User: The target is a putative YigZ family protein from Pseudomonadota: MNQAYAVPAAPIMLSAEIKKSRFITLLEPACGTVAAKAFIARIRAEHPSAAHHCWAYIAGPADDQQQWGFSDDGEPSGTAGRPMLAQLAGSGLGEITAVVVRYYGGVRLGTGGLVKAYGGGVQQALKRVVRQQKIPYSRFILSCSYGQVAWVEAVVRQVDGRILQGDYQESIILSVELPAARLDEANEKLRDLSHGALLFSADSQ

The starting minibinder is: MEKRTYHVSGYVVEAWLDPDADPLAAGVRPPEAGRVYENAVVIPVAELEAAGDTDAFVQEAARRFLAQR

Predicted starting complex, target first:
């Protein structure tokens, strides 16, 4: 994933009552599945007497389905986590986790009512989310001479990157960070300046 | 809402055929995981409707998804 994608800037919480049940919807920024699961665990610990803690996440870039997850947490199969995930997927946001906590009120909602309650809660919460753009950055290394370092610095600046570290010996080894989507542009510019002698290569660490 | 269950590449795949959902998200889990789905297969409804054989389409989509892991 090289393209910029939207992420939530701040958490959101809202509450609704539907047929005597209280539904609390929480959206939180969470980068990666470890962070998503940690948020879910925290909410479960904060609401130990709730009937259900249903959840969904898109834990990476918006289109990285390898980092999607959901759970109905004891609600009928497909009635809670699934509609929550569908709402998150439709939002275009990545790095977001949704939890809906339900305190049962004694009136059954039926399958259709549950889908609307869980999906609707996430839908309403998503309307309140402040979005920010995240640009995927990657690290690269390059070896150059002292006479070439100014070219490398200029190219890195031109593609909105930065130099992380330099190791100045007989030659210079630079560690840089730049938008992953702009690597080919950066290498083209550098190739032109250096007459083909210099290219950024992946930092294996 | 109709639930269909498949076994693909050692995983359980469950799809909920809901005409009001687009895209459909089919849940993927190891057999022992119960009701926790850590991976989802996304199926645009238009593609599913065009396929003609829903079961084969979902299973192939899941197979491709699991092969990328």
């Amino acid at each position: 994933m090289n393209q910029a994608y939207a992420v939530p800037a701040a958490p959101i919480m809202l509450s609704a009552e539907i047929k005597k049940s209280r539904f609390i919807t929480l959206l939180e920024p969470a980068c990666g599945t470890v962070a998503a699961k940690a948020f879910i665990a925290r909410i479960r610990a904060e609401h130990p007497s709730a009937a259900h803690h249903c959840w969904a996440y898109i834990a990476g870039p918006a289109d990285d389905q390898q980092q999607w997850g959901f759970s109905d947490d004891g609600e009928p199969s497909g009635t809670a986590g699934r509609p929550m995930l569908a709402q998150l997927a439709g939002s275009g946001l990545g790095e977001i986790t949704a939890v809906v906590v339900r305190y049962y009120g004694g009136v059954r909602l039926g399958t259709g009512g549950l889908v609307k309650a869980y999906g609707g809660g996430v839908q309403q919460a998503l309307k309140r989310v402040v979005r920010q753009q995240k640009i995927p950055y990657s690290r690269f290394i390059l070896s150059c001479s002292y006479g070439q370092v100014a070219w490398v610095e200029a190219v890195v600046r031109q593609v909105d990157g930065r130099i992380l570290q330099g190791d100045y010996q007989e030659s210079i080894i630079l560690s840089v960070e730049l938008p992953a989507a702009r690597l080919d542009e950066a290498n083209e510019k550098l190739r032109d300046l250096s007459h083909g002698a210099l290219l950024f290569s992946a930092d294996s660490q | 809402m109709e639930k269909r269950t498949y076994h693909v590449s050692g995983y359980v795949v469950e799809a909920w055929l809901d005409p009001d959902a687009d895209p459909l998200a089919a849940g993927v889990r190891p057999p022992e995981a119960g009701r926790v789905y850590e991976n989802a297969v996304v199926i645009p409804v238009a593609e599913l409707e065009a396929a003609g054989d829903t079961d084969a389409f979902v299973q192939e989509a899941a197979r491709r998804f699991l092969a990328q892991r």

How does it sit?

Model: Its fourth strand pairs with a target strand, Tyr37 and Asn39 making backbone hydrogen bonds to target Phe70 and Trp68. Binder Val36, Ala40 and Val42 pack alongside, while Trp16, Asp18 and Phe65 add flanking contacts. All structures and binding effects here are computed, not measured.

User: What do p.Gly27Pro and p.Phe65Leu together do to predicted binding?

Model: Decline. Binder Gly27, in strand three, grazes target Phe70, and Phe65, in helix two, rests against target Gln65 and Gln66. The mutant cannot be placed reliably. Proline may distort the strand, but the swaps are not separated here.

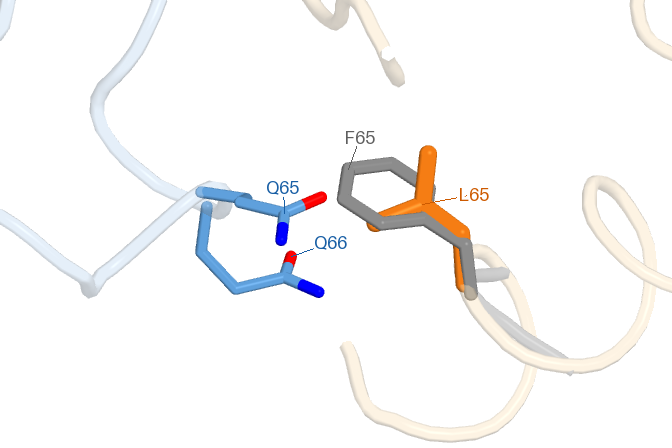
The p.Phe65Leu swap is overlaid on the earlier pose, old side chain gray and new orange, with target Gln65 and Gln66 blue. Dashes in these pictures mark polar contacts in a single prediction; the discussion ignores those that don't recur across predictions.

User: Is p.Trp16Val with p.Asp18Gln a gain or a loss?

Model: Seemingly a loss, as modelled. Trp16, in binder strand two, lies against target Phe70, Ser77, Gly78 and Arg82 and hydrogen-bonds to Ser77. Binder loop residue Asp18 salt-bridges to that arginine. No dependable pose remains, plausibly because both ring and charge are gone.

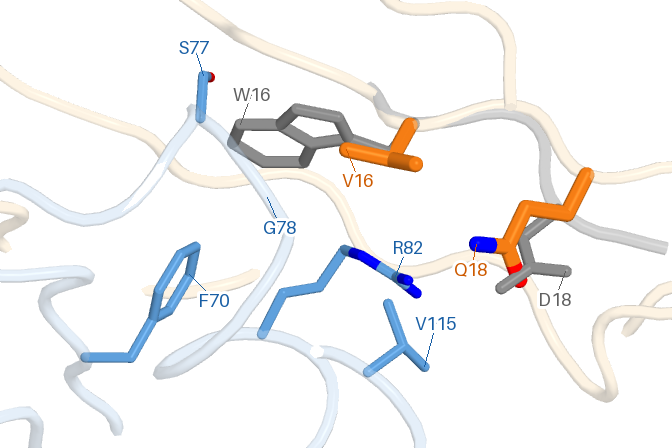
The p.Trp16Val and p.Asp18Gln swaps are overlaid on the earlier pose, near target Phe70, Ser77, Gly78 and Arg82.

User: How would you describe the impact of p.Arg35Asp?

Model: Positive, the prediction suggests. Arginine in this binder loop only skims the target. Aspartate hydrogen-bonds to target Ser71 through both backbone and side chain, and to the backbone of target Asp73 and Gly74. A short carboxylate probably suits the backbone NH groups there. Binder Met1 also gains contact with target Arg82. This becomes the working design.

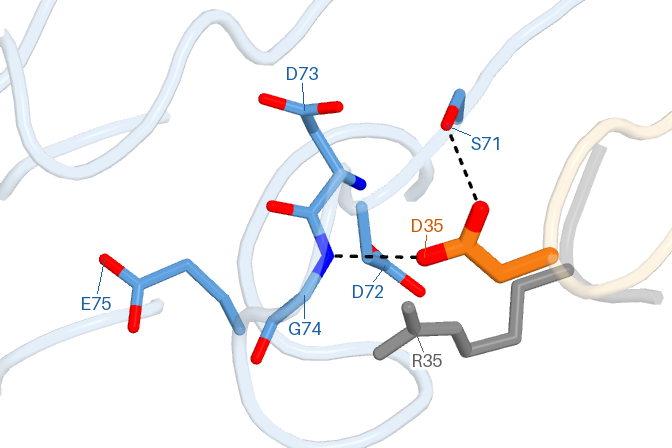
The p.Arg35Asp swap is shown beside target Ser71 through Glu75.

User: Is predicted binding stronger or weaker with p.Asp35Lys?

Model: Much weaker. The aspartate's bonds to target Ser71, Asp73 and Gly74 give way to an uncertain pose. Lysine's side chain cannot accept hydrogen bonds, which likely outweighs any attraction to this acidic target loop.

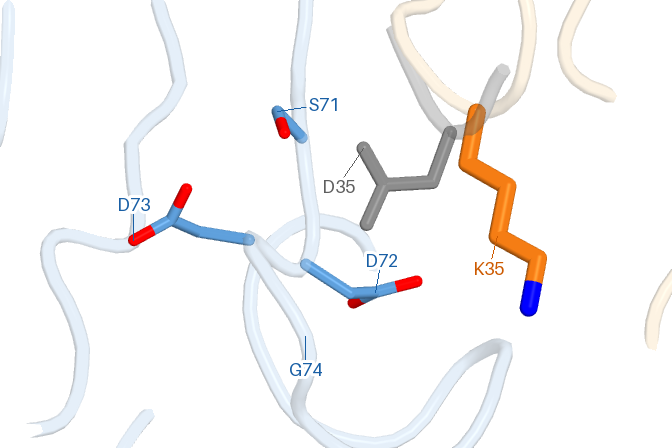
The p.Asp35Lys swap is shown beside target Ser71 through Gly74.

User: Is binding lower or higher after p.Asp35Ser?

Model: Lower, by prediction. Serine makes only glancing contact in place of those hydrogen bonds, and binder Met1 leaves target Arg82. Being small and polar is apparently not enough, so aspartate stays.

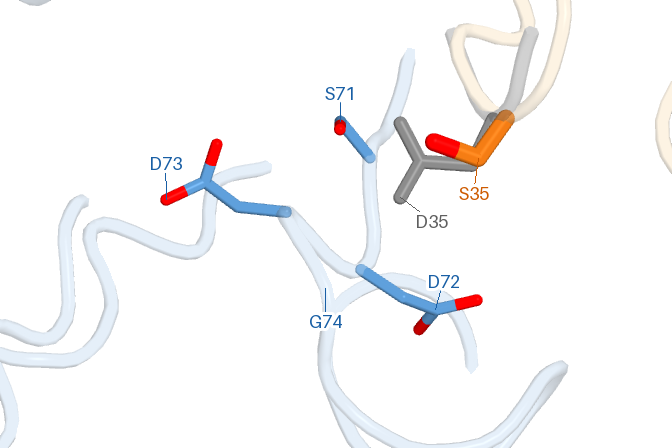
The p.Asp35Ser swap appears with target Ser71 through Gly74.

User: Is binding enhanced by p.Trp16His?

Model: No, it is predicted to be greatly diminished. Tryptophan spans target Phe70, Ser77, Gly78 and Arg82, whereas the histidine mutant has no convincing placement. Like valine, histidine is probably too small to cover that surface.

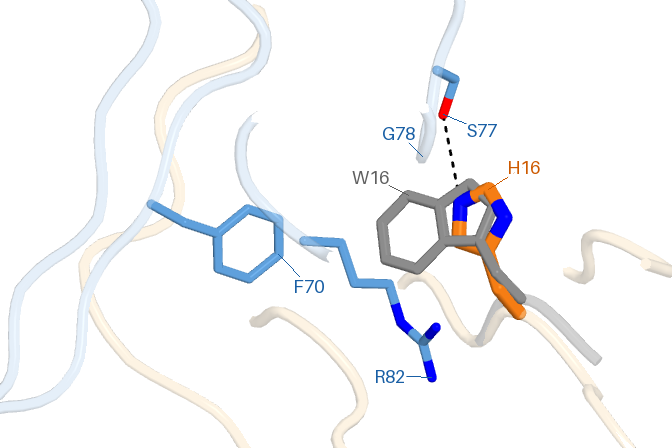
The p.Trp16His swap appears with target Phe70, Ser77, Gly78 and Arg82.

User: What is the predicted consequence of p.Glu14Asp with p.Ala15Ile?

Model: Improvement, and a large one. Neither position, both in binder strand two, touches the target steadily before or after. Elsewhere, binder Asp18 and Ala40 gain packing against target Arg82 and Phe70 respectively, while binder Val42 loses its contacts with target Gln65. Isoleucine favors strands and might steady the sheet, but the contacts offer no clear explanation, and neither swap can be credited alone. Both join the working design.

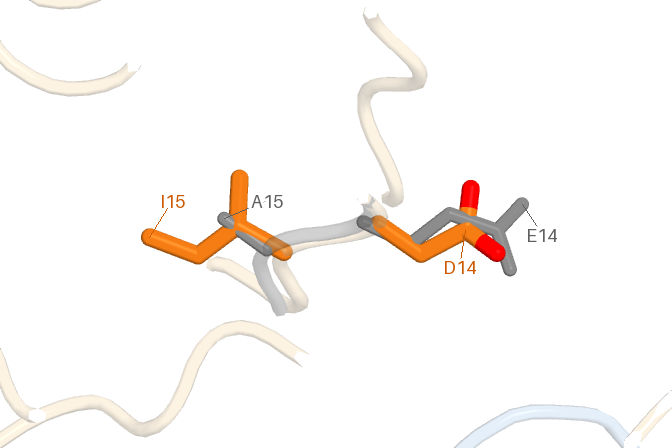
The p.Glu14Asp and p.Ala15Ile swaps are shown, with no target residue near enough to draw.

User: Is p.Phe65Leu alone a gain or a loss?

Model: Seemingly neither; a predicted wash. Leucine keeps the packing against target Gln65 and trades that against Gln66 for a backbone hydrogen bond. Binder Lys3 and Arg69, which in the working design lean on target Ser77 and Gln66, lose that packing. This points to proline in the earlier pair, although the background differs. Phe65 stays.

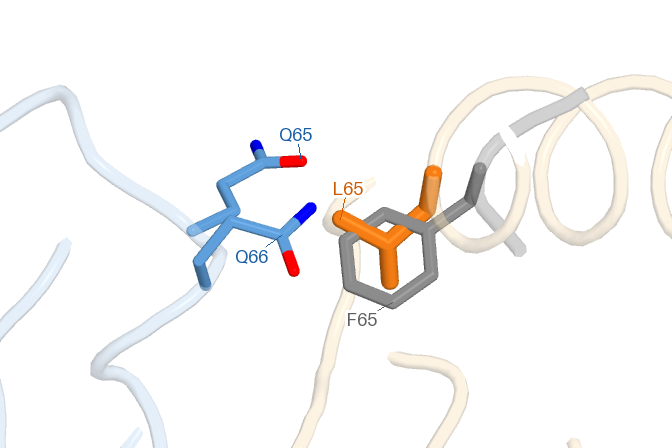
The p.Phe65Leu swap is shown with target Gln65 and Gln66.

User: What is the impact of p.Glu38Ser?

Model: Negligible, most likely, in the model. This fourth-strand position gives up its salt bridge to target Lys37, and serine merely brushes target Gln66, Trp68 and Gly69. The bridge seems dispensable, but the swap is not kept.

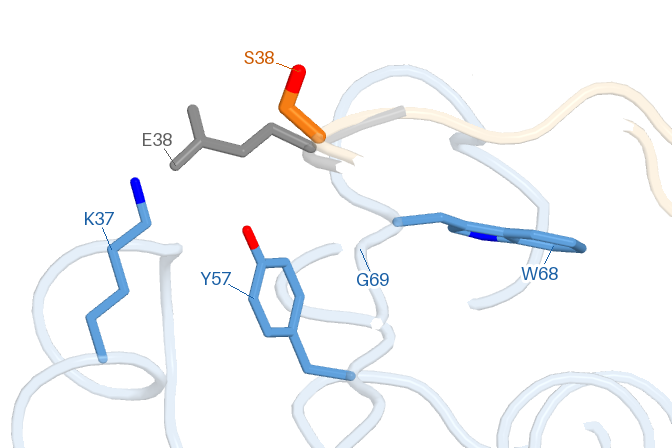
The p.Glu38Ser swap appears with target Lys37, Tyr57, Trp68 and Gly69.

User: Stronger or weaker with p.Val36Glu and p.Ala40Val?

Model: Neither; predicted binding is about equal. On the same binder strand, glutamate keeps contact with target Trp55 and adds Ser71, while the new valine keeps target Trp68 and Phe70 and reaches Leu85. Binder Val42 touches target Gln65 again. The extra contacts bring no evident benefit, and neither swap is carried forward.

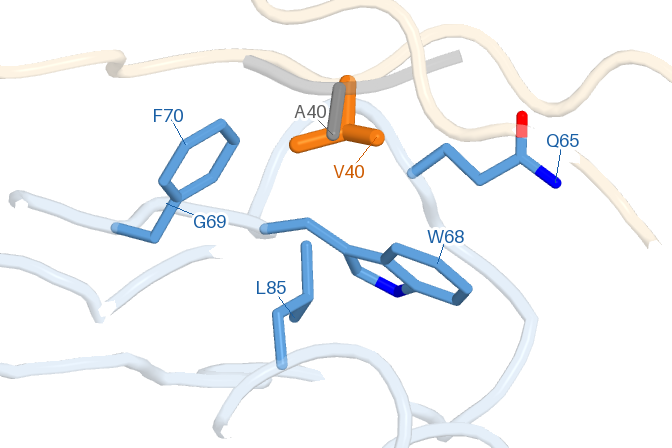
The p.Ala40Val swap is shown among target Gln65, Trp68, Phe70 and Leu85.

User: Is expected binding lower or higher after p.Phe65Ile?

Model: Neither; essentially the same. Isoleucine still meets target Gln65 and Gln66, adding a backbone hydrogen bond to the latter, while binder Met1, Lys3 and Asn39 shed some contact. An aromatic ring seems unnecessary here. The working design stands.

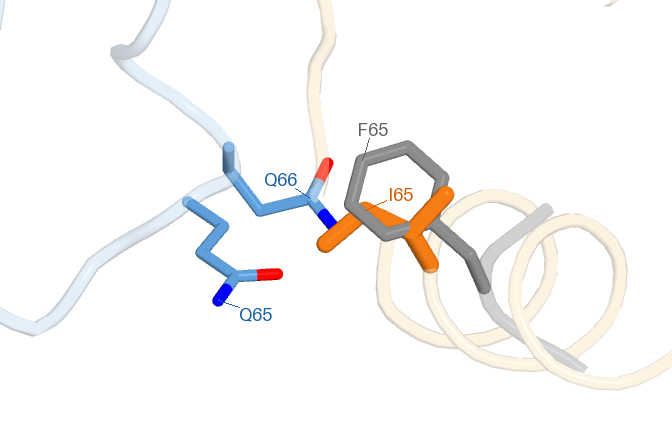
The p.Phe65Ile swap appears beside target Gln65 and Gln66.

User: Do p.Ala21Glu and p.Asp35Arg enhance binding?

Model: No, computed binding is sharply diminished. Binder loop position 21 goes from grazing target Arg82 to forming a salt bridge with it and touching target Ala86. Arginine, however, forfeits the hydrogen bonds to target Ser71, Asp73 and Gly74. The other position 35 mutants make that the likelier cause.

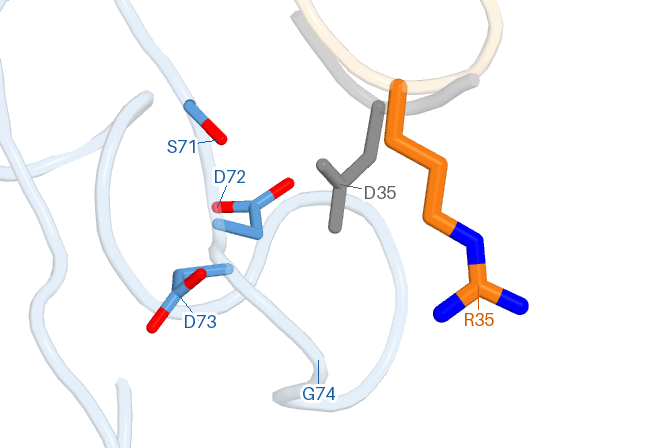
The p.Asp35Arg swap is shown beside target Ser71 through Gly74.

User: A verdict on the predicted effect of p.Gln68Arg?

Model: None. Either side chain, on binder helix two, scarcely reaches target Gln66, and binder Arg69 loses its packing there at no apparent cost. Gln68 stays.

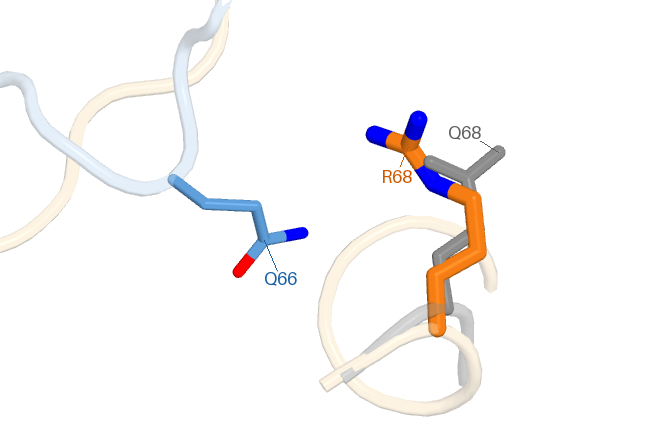
The p.Gln68Arg swap appears near target Gln66.

User: Is p.Val41Arg with p.Arg69Asn a gain or a loss?

Model: Seemingly a large loss, as computed. Arg41, in binder strand four, presses against target Gln65, which valine hardly touches, while terminal Asn69 largely lets go of target Gln66. Binder Asn39 loses its hydrogen bond to Gln66, and binder Phe65 its packing against both glutamines, though binder Ala25 gains contact with target Arg82. The bulky arginine may crowd this patch, but neither swap is isolated.

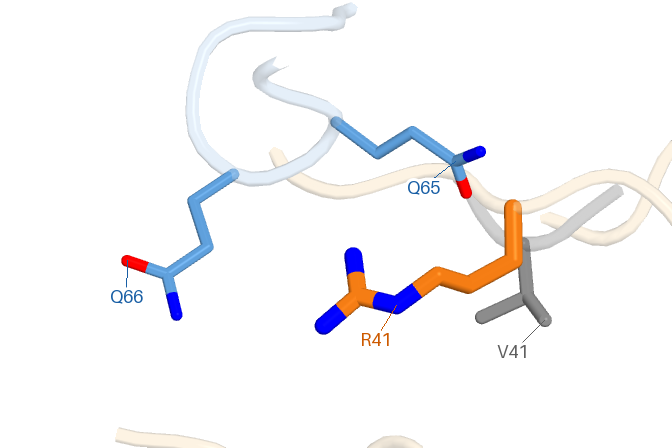
The p.Val41Arg swap is shown with target Gln65 and Gln66.

User: How would you describe p.Val36Glu on its own?

Model: Its predicted impact is negligible. Glutamate again keeps target Trp55 and adds Ser71. Binder Val42 gains a backbone hydrogen bond to target Gln65, while binder Glu38 and Ala40 lose contact with target Lys37 and Phe70 respectively. These shifts may cancel out, and Val36 stays.

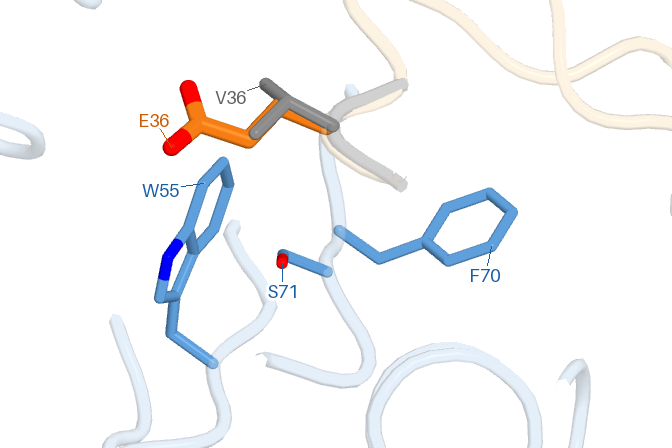
The p.Val36Glu swap appears with target Trp55, Phe70 and Ser71.

User: Which design ranks best overall?

Model: The one carrying p.Glu14Asp, p.Ala15Ile and p.Arg35Asp. It has a confidently modelled interface and is predicted to bind far better than the start: MEKRTYHVSGYVVDIWLDPDADPLAAGVRPPEAGDVYENAVVIPVAELEAAGDTDAFVQEAARRFLAQR

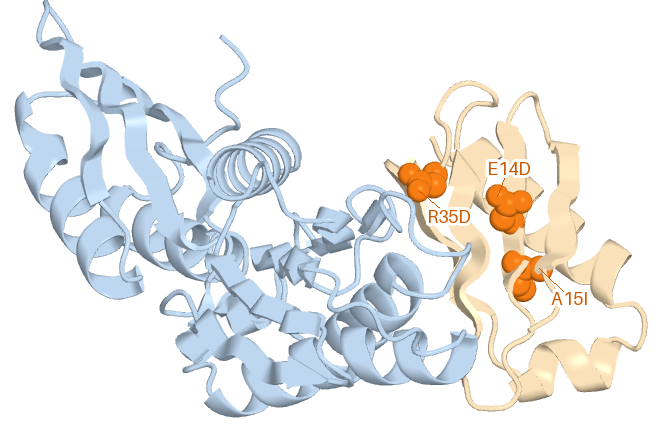
The whole complex shows the target in pale blue, the binder in pale orange, and side chains differing from the start as orange spheres.

User: What does this target want from a binder?

Model: The predictions favor a strand pairing with target Trp68 and Phe70, supported by two binder side chains: a broad tryptophan at 16, lying across target Phe70, Ser77, Gly78 and Arg82, and an aspartate at 35, bonding to target Ser71 and the following loop. They also favor binder Asp14 and Ile15 together, despite their lack of steady contact. Binder Asp18 pairs with target Arg82, though its separate worth is untested.

Binder positions 36, 38, 40, 65 and 68 tolerate the alternatives tried. The predictions disfavor shrinking Trp16, placing serine or a positive charge at 35, combining Arg41 with Asn69, and probably putting proline at 27.